# Fitting a helical minibinder to a CdiI immunity protein

A protein surface that mixes nonpolar side chains with charged groups and exposed backbone poses a problem of balance. Covering nonpolar atoms is generally favorable, but each polar group that loses its water needs a new partner. The target here, a CdiI immunity protein domain-containing protein from Paraburkholderia, presented such a surface to a 91-residue minibinder.

Target sequence, possibly one domain of the protein: MKNQSTYPELGHFFRAYLNQDYDLSGDTLAEVVECYKQGTPVDAHERVLSEIERFKGEHPDLDKAFDEAYGQDCSPDLWGHTTASLLMELKQILSE

Starting binder sequence: SRYLSEKQKELLVEYANQLIDDAEEVIEEVIEIKENGEDVDEEELEKEILKAILIAANFIDYLEQYADDPEIQELIKIFNILVKILKKLLQ

A model of the two together, with the target as the first chain:
Amino acid sequence: MKNQSTYPELGHFFRAYLNQDYDLSGDTLAEVVECYKQGTPVDAHERVLSEIERFKGEHPDLDKAFDEAYGQDCSPDLWGHTTASLLMELKQILSE
Amino acid sequence: SRYLSEKQKELLVEYANQLIDDAEEVIEEVIEIKENGEDVDEEELEKEILKAILIAANFIDYLEQYADDPEIQELIKIFNILVKILKKLLQ
Repeated sequence: MKNQSTYPELGHFFRAYLNQDYDLSGDTLAEVVECYKQGTPVDAHERVLSEIERFKGEHPDLDKAFDEAYGQDCSPDLWGHTTASLLMELKQILSE
Repeated sequence: SRYLSEKQKELLVEYANQLIDDAEEVIEEVIEIKENGEDVDEEELEKEILKAILIAANFIDYLEQYADDPEIQELIKIFNILVKILKKLLQ
């Protein structure tokens, strides 16, 4: 109940598209993000991009903060990423 | 609950209508396949239906943040109907 709001669009992305059912969204990270883009308006994408930058800027220990916030839905190493490289790839795909 | 500007609402509604068109295309394709007795990959057809359900269900969740707006409430109703139809096609 209290864990929303600071990064609500980013939270929705991980909860909705990168959770345990992610294989329905796609087989690769790029395919999952494209599924999110299919189901979400472009102004929400812009807010996710902004939230990624805020998350990176507001948390000196990025790995710890990411694991605490989104570790239930996403483990970056299972996607072949560090936390930083995962967030960078998300930004890249969302910007296209 | 959050509020939308008139411009933001116009864009959201336009996007919702595109998603409705997409879901209806899947529904029509599946119905035609079943009515004609077409020989199709059942596993791939099931995945297509499940993906359509996922997108619609997640868009309902997205719309809930604006659910005080009557026009958004109506969109939520439409997407719930689409999900019901898609789930019936899995049967």

All structures and outcomes below were predicted by computation, and none was checked in the laboratory. Each candidate was made from the current lead, initially the starting binder, and compared with it.

## Candidate 1: L54I

Predicted affinity fell with L54I. In the binder's second helix, Leu54 had rested against target Leu24 and Ser25. The candidate could not be placed reliably on the target, so its contacts were unknown. Isoleucine branches closer to the backbone than leucine, a shape that may have fitted this version of the interface less well.

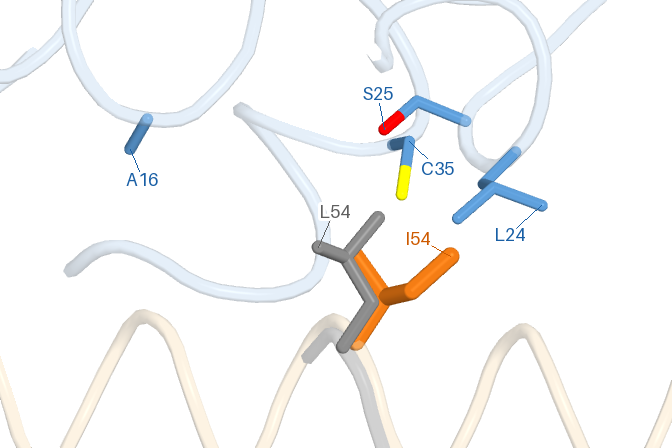
L54I near target Ala16, Leu24, Ser25 and Cys35, with the old side chain in gray, the new one in orange and target residues in blue. These views use one predicted model apiece and draw its polar contacts as dashes; only those that persist from model to model count as bonds in the text.

## Candidate 2: N58H

N58H was predicted to impair binding. One helical turn beyond position 54, binder Asn58 had hydrogen-bonded to the backbone of target Ala16 and touched Ala16 and Tyr17. No dependable arrangement emerged with histidine, whose larger polar ring perhaps could not reproduce the amide's geometry.

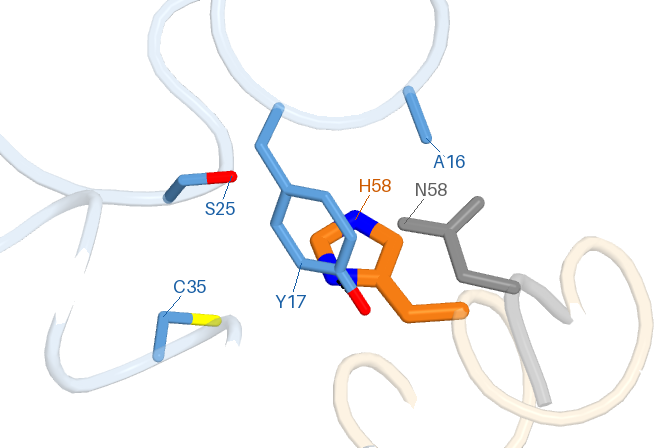
N58H beside target Ala16, Tyr17, Ser25 and Cys35.

## Candidate 3: L50R

The change L50R was predicted to destabilize the complex. Leu50, also in the binder's second helix, had met target Leu24. Replacing one of these paired leucines with a charged residue plausibly cost a hydrophobic contact, although the new binding geometry was too uncertain to show this.

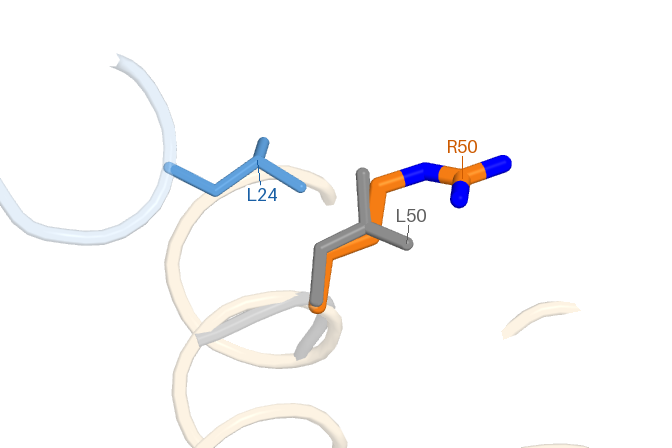
L50R next to target Leu24.

## Candidate 4: E48K

E48K lowered predicted affinity. Glu48, in the same binder helix, had no persistent partner on the target, and the lysine variant had no reliable placement. Direct contacts therefore did not explain the cost of reversing this charge.

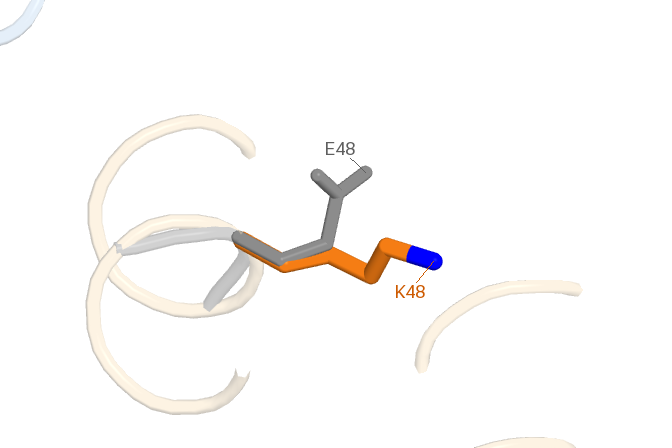
E48K laid onto the earlier design's pose, with no target residue near enough to draw.

## Candidate 5: N58I

With N58I, predicted affinity rose sharply, and this candidate became the current lead. Binder position 58 gave up its hydrogen bond to target Ala16, kept its contact with Tyr17, and reached Cys35, Tyr36 and Gly39. Nonpolar packing among these residues was apparently worth more than the lost bond.

The surrounding interface adjusted too. Binder Leu54 gained contact with target Cys35 while leaving Ser25, and binder Phe59 met target Gly39 as binder Tyr15 left it. Binder Asp61 gained a hydrogen bond to target Tyr17 and lost its packing against His12.

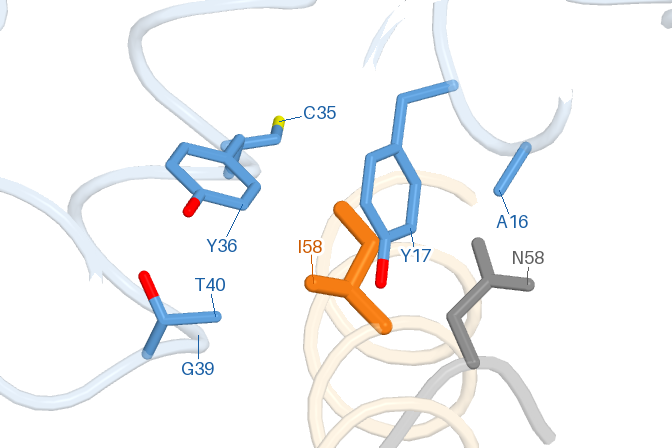
N58I among target Ala16, Tyr17, Cys35, Tyr36, Gly39 and Thr40.

## Candidate 6: D61N

Added to the new lead, D61N was predicted to impair binding. Asp61, in the binder's second helix, had hydrogen-bonded to target His12 and Tyr17 and lain against Tyr17. Asparagine merely rested against His12. In this setting, the charged carboxylate may have been a better partner for those side chains than a neutral amide of similar size.

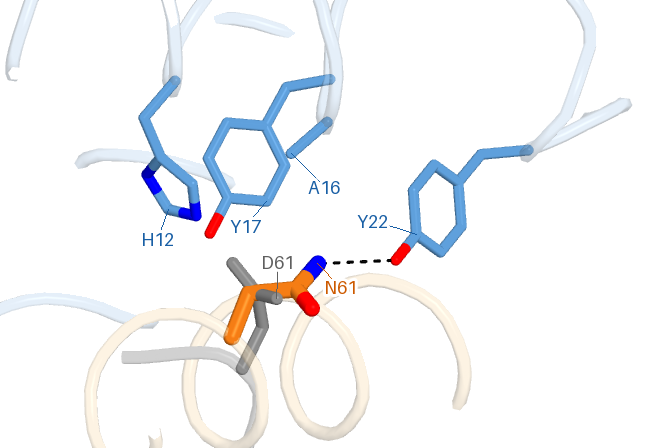
D61N with target His12, Ala16, Tyr17 and Tyr22.

## Candidate 7: L54F

L54F was predicted to stabilize the complex and joined N58I in the current lead. Binder Leu54 had by now been touching target Tyr22, Leu24 and Cys35. Phenylalanine kept Cys35 and exchanged the others for Ser25 and Val32. With isoleucine at binder position 58, the broad ring probably covered the nonpolar surface around target Val32 and Cys35 more effectively.

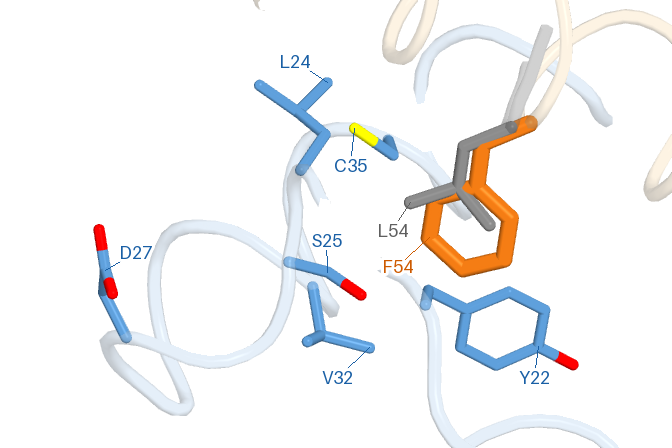
L54F among target Tyr22, Leu24, Ser25, Asp27, Val32 and Cys35.

## Candidate 8: L19A+K51V+Y62R

Predicted affinity fell steeply with L19A+K51V+Y62R. Leu19, in the binder's first helix, had touched target Gly39, and Lys51, in the second, had touched target Cys35. Binder Tyr62 had covered target Thr40, Pro41 and Ala44 while hydrogen-bonding to Asp43. The binder now sat differently, and none of the replacements held a lasting contact. Shortening two side chains and exchanging a ring for a charge probably removed several supports at once, but their shares could not be separated.

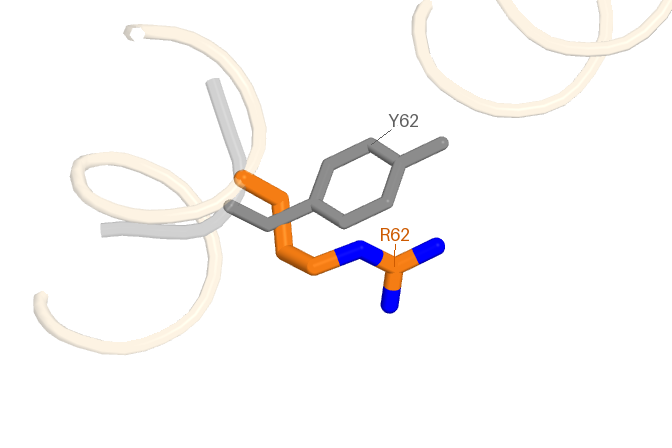
Y62R with the old binder laid onto the new pose and no target residue close enough to draw.

## Candidate 9: K47Y+I58R+F59P

Together, K47Y+I58R+F59P were predicted to destabilize the complex severely. Binder Lys47 had formed a salt bridge with target Asp27, while binder Ile58 had occupied the patch around target Tyr17 and Tyr36, and binder Phe59 had covered target Gly39. No trustworthy complex was obtained. Losing an ion pair, putting a charge against a nonpolar patch and inserting proline into the second helix were all plausible causes.

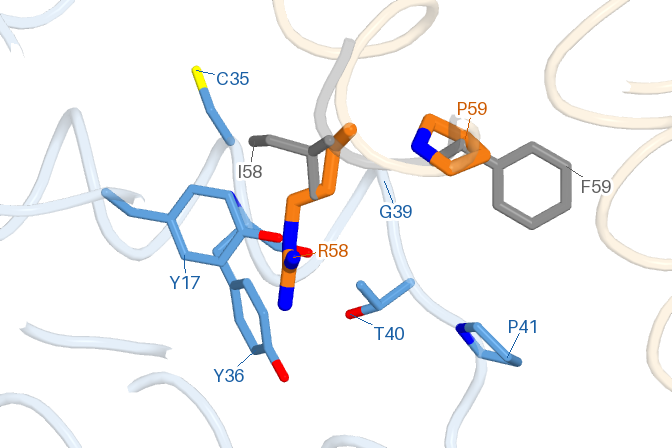
I58R+F59P laid onto the earlier design's pose, with target Tyr17, Cys35, Tyr36, Gly39, Thr40 and Pro41.

## Candidate 10: I58F

I58F brought a fall in predicted affinity. The ring retained isoleucine's contacts with target Tyr17, Cys35 and Tyr36 but not Gly39. Binder Asp61 gained packing against target Tyr17, whereas binder Phe54 lost target Val32. Positions 54 and 58 lay on the same face of the helix, so two phenylalanines may have competed for space.

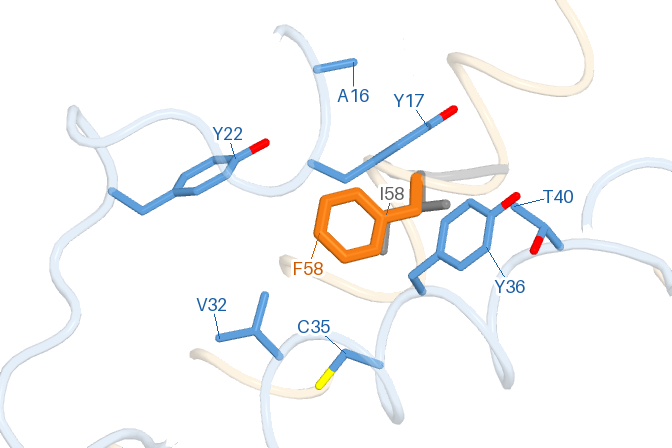
I58F among target Ala16, Tyr17, Tyr22, Val32, Cys35, Tyr36 and Thr40.

## Candidate 11: D61N

D61N, now in a binder carrying Phe54, was predicted to impair binding. This time asparagine kept the hydrogen bonds to target His12 and Tyr17 and added packing against Tyr17, but binder Tyr62 lost its hydrogen bond to target Asp43. Candidates 6 and 11 thus fell with different contacts. Their shared loss of charge suggested that the carboxylate mattered while position 61 faced target His12.

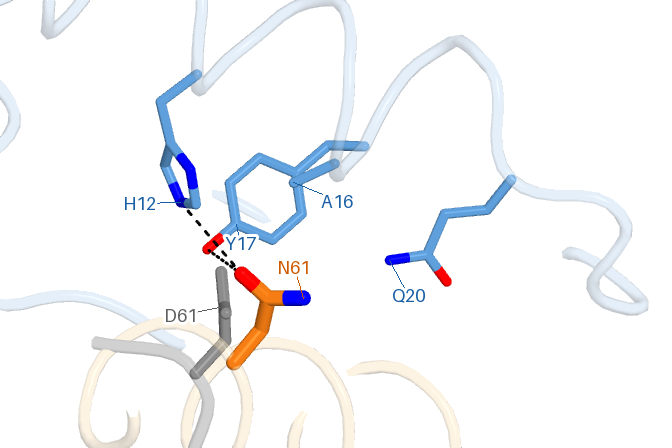
D61N near target His12, Ala16, Tyr17 and Gln20.

## Candidate 12: F54I+I58F+D61N

The combination F54I+I58F+D61N was predicted to improve binding and became the current lead. Binder Ile54 kept only target Cys35, giving up Ser25 and Val32. Binder Phe58 took over target Val32 alongside Tyr17, Cys35 and Tyr36, without isoleucine's contact to Gly39.

Binder Asn61 left target His12 and Tyr17, settled against Ala16, and hydrogen-bonded to its backbone and to Tyr22. The vacated target residues found new partners: His12 touched and hydrogen-bonded to binder Gln65, and Tyr17 bonded to the backbone of binder Tyr62. Binder Lys51 lost target Cys35, and Tyr62 lost its bond to target Asp43.

Each incoming residue had been unfavorable when introduced alone in an earlier lead. A smaller residue at 54 may have made room for the ring at 58 and allowed the polar contacts to rearrange, but the gain could be credited only to the set.

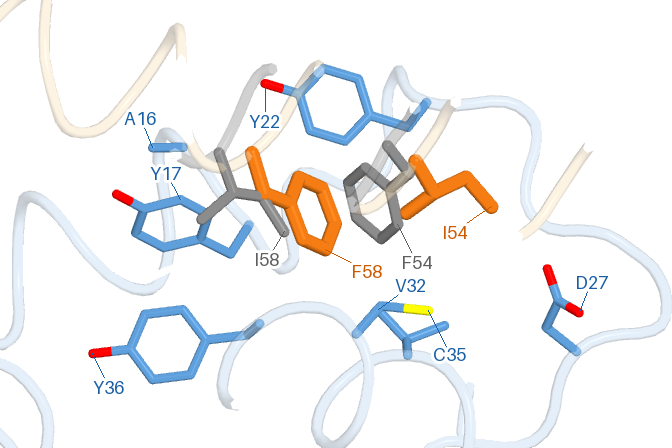
F54I+I58F among target Ala16, Tyr17, Tyr22, Asp27, Val32, Cys35 and Tyr36.

## Candidate 13: I54S

I54S caused a large fall in predicted affinity. Binder Ile54 had leaned on target Cys35, whereas serine found no steady partner and the binder adopted another orientation. A small polar side chain apparently could not supply the hydrophobic support needed here.

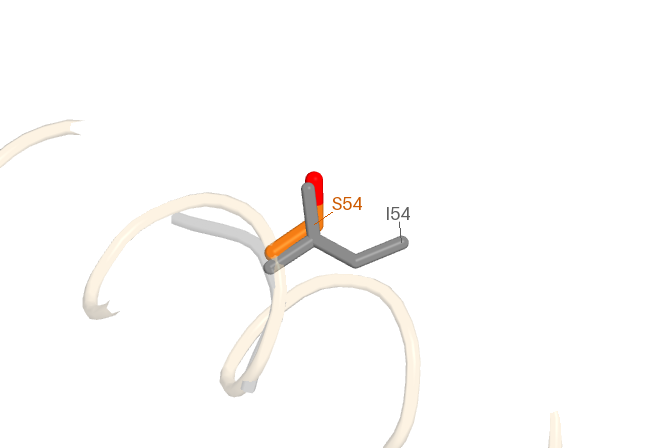
I54S with the old binder laid onto the new pose and no target residue within drawing range.

## Candidate 14: R2Y+Y15E+I55L

R2Y+Y15E+I55L was predicted to impair binding greatly. Arg2, in a binder loop, had paired with target Glu9. Tyr15, in the first helix, had hydrogen-bonded to the backbone of target Gln38 and Thr40 and lain over Thr40 and Pro41. Binder Ile55 had met target Cys35 and Gln38. The candidate yielded no credible placement. Glutamate could supply neither tyrosine's ring nor its hydrogen-bond donor, but that change was not tested alone.

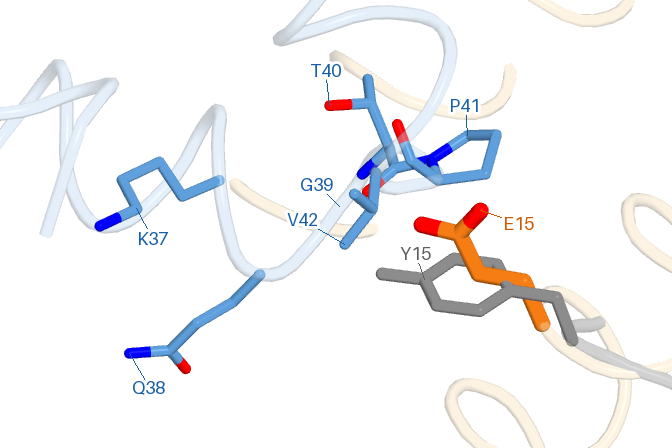
Y15E laid onto the earlier design's pose, beside target Lys37, Gln38, Gly39, Thr40, Pro41 and Val42.

## Candidate 15: F58D

Predicted affinity fell sharply with F58D. Binder Phe58 had nestled among target Tyr17, Val32, Cys35 and Tyr36, and without it the binder's position became uncertain. Aspartate probably left this patch poorly filled while bringing a charge that was costly to remove from water.

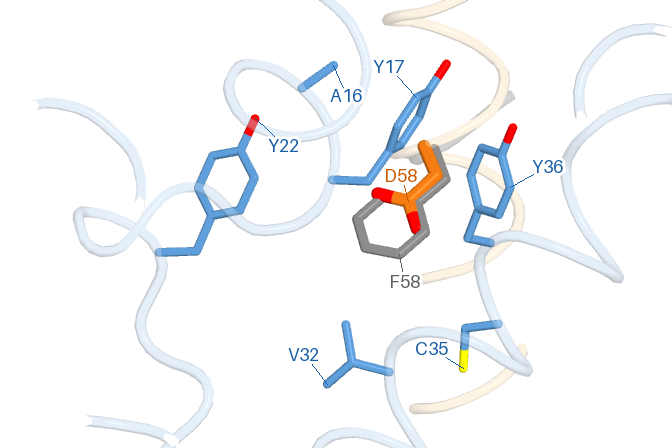
F58D laid onto the earlier design's pose, with target Ala16, Tyr17, Tyr22, Val32, Cys35 and Tyr36.

## Candidate 16: R2K

R2K left predicted affinity essentially unchanged and was not carried forward. Lysine preserved the binder's salt bridge to target Glu9 and avoided arginine's close approach to the positively charged target Arg47. Either cation seemed adequate, and easing the apparent repulsion brought no clear benefit.

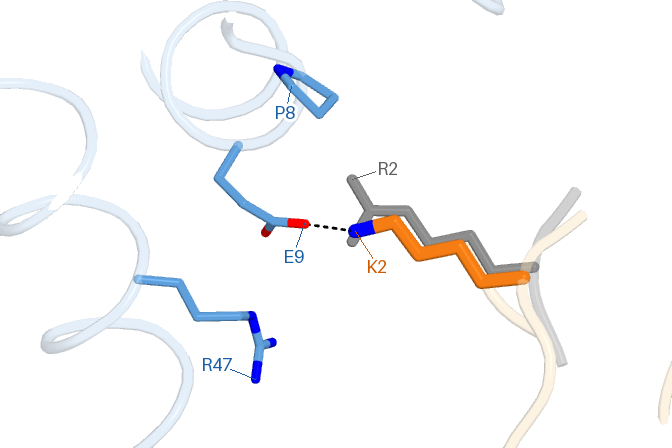
R2K near target Pro8, Glu9 and Arg47.

## Candidate 17: R2K+F59Y+Q65M

R2K+F59Y+Q65M was predicted to destabilize the complex. Binder Lys2 now lacked the salt bridge to target Glu9, while Tyr59, like phenylalanine, touched target Gly39. Binder Met65 stayed against target His12 but lost glutamine's hydrogen bond. New contacts from binder Phe58 to target Tyr22 and from binder Tyr62 to target Arg47 did not compensate. Because R2K alone had been neutral, the loss probably involved one or both of the other changes.

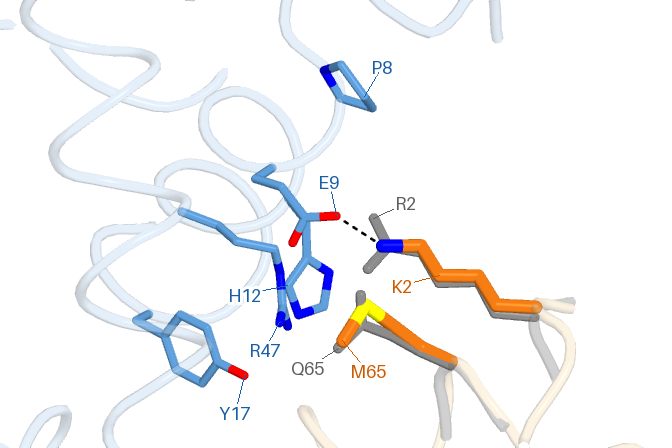
R2K+Q65M with target Pro8, Glu9, His12, Tyr17 and Arg47.

## Candidate 18: L19T+F58Y+F59Q

With L19T+F58Y+F59Q, predicted affinity fell far below that of the current lead. Binder Leu19 had only grazed target Gln38 and Gly39, whereas Phe58 had filled the patch around target Val32 and Tyr36, and Phe59 had covered target Gly39. The candidate's binding mode remained unresolved. All three changes added polarity at nonpolar positions, a plausible liability, but none could be singled out.

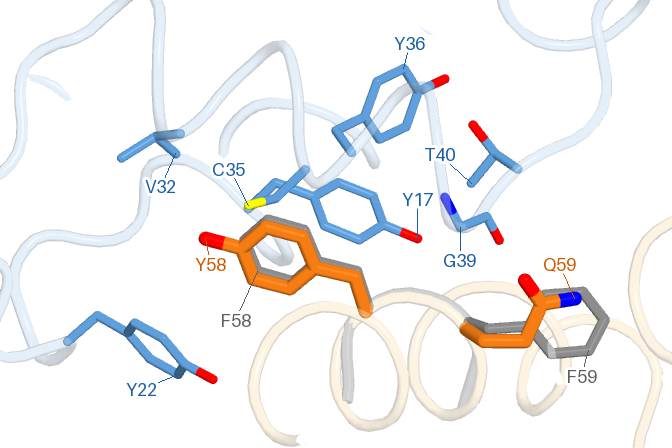
F58Y+F59Q among target Tyr17, Tyr22, Val32, Cys35, Tyr36, Gly39 and Thr40.

## The resulting design: L54I+N58F+D61N

Candidate 12 was the best design overall. Its interface was modelled with confidence, and its predicted affinity was far above that of the starting binder.

Final binder sequence: SRYLSEKQKELLVEYANQLIDDAEEVIEEVIEIKENGEDVDEEELEKEILKAIIIAAFFINYLEQYADDPEIQELIKIFNILVKILKKLLQ

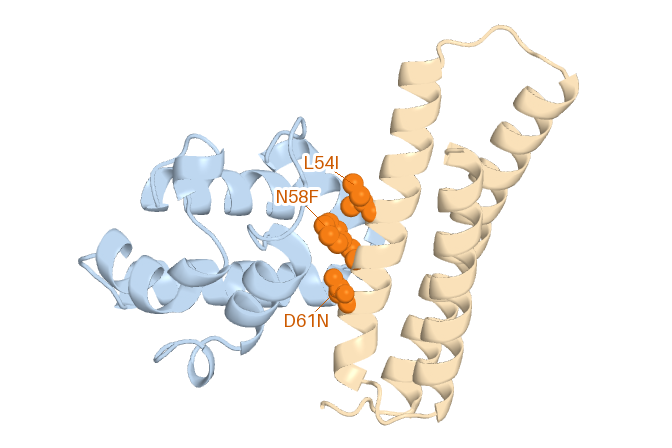
The whole final complex, with the target in pale blue, the binder in pale orange and side chains that differ from the start as orange spheres.

## What the target wanted from a binder

The predictions favored a hydrophobic center on the binder's second helix, facing target Tyr17, Val32, Cys35 and Tyr36. Binder positions 54 and 58 needed substantial nonpolar side chains chosen as a pair, and one phenylalanine with one isoleucine fared better than two phenylalanines. Binder Ile55 and Phe59 extended this surface, while Tyr15 and Tyr62 combined ring packing over target Thr40 and Pro41 with hydrogen bonds, although these four were changed only in combinations.

Around that center, the favored polar groups depended on their neighbors. Aspartate suited binder position 61 alongside Ile58, whereas asparagine served alongside Ile54 and Phe58, with Gln65 bonding to target His12. Either arginine or lysine at binder position 2 could pair with target Glu9.

The predictions argued against polar or charged residues at binder position 58, a small polar residue at 54, positive charges at 48 or 50, and the removal of several supporting contacts at once.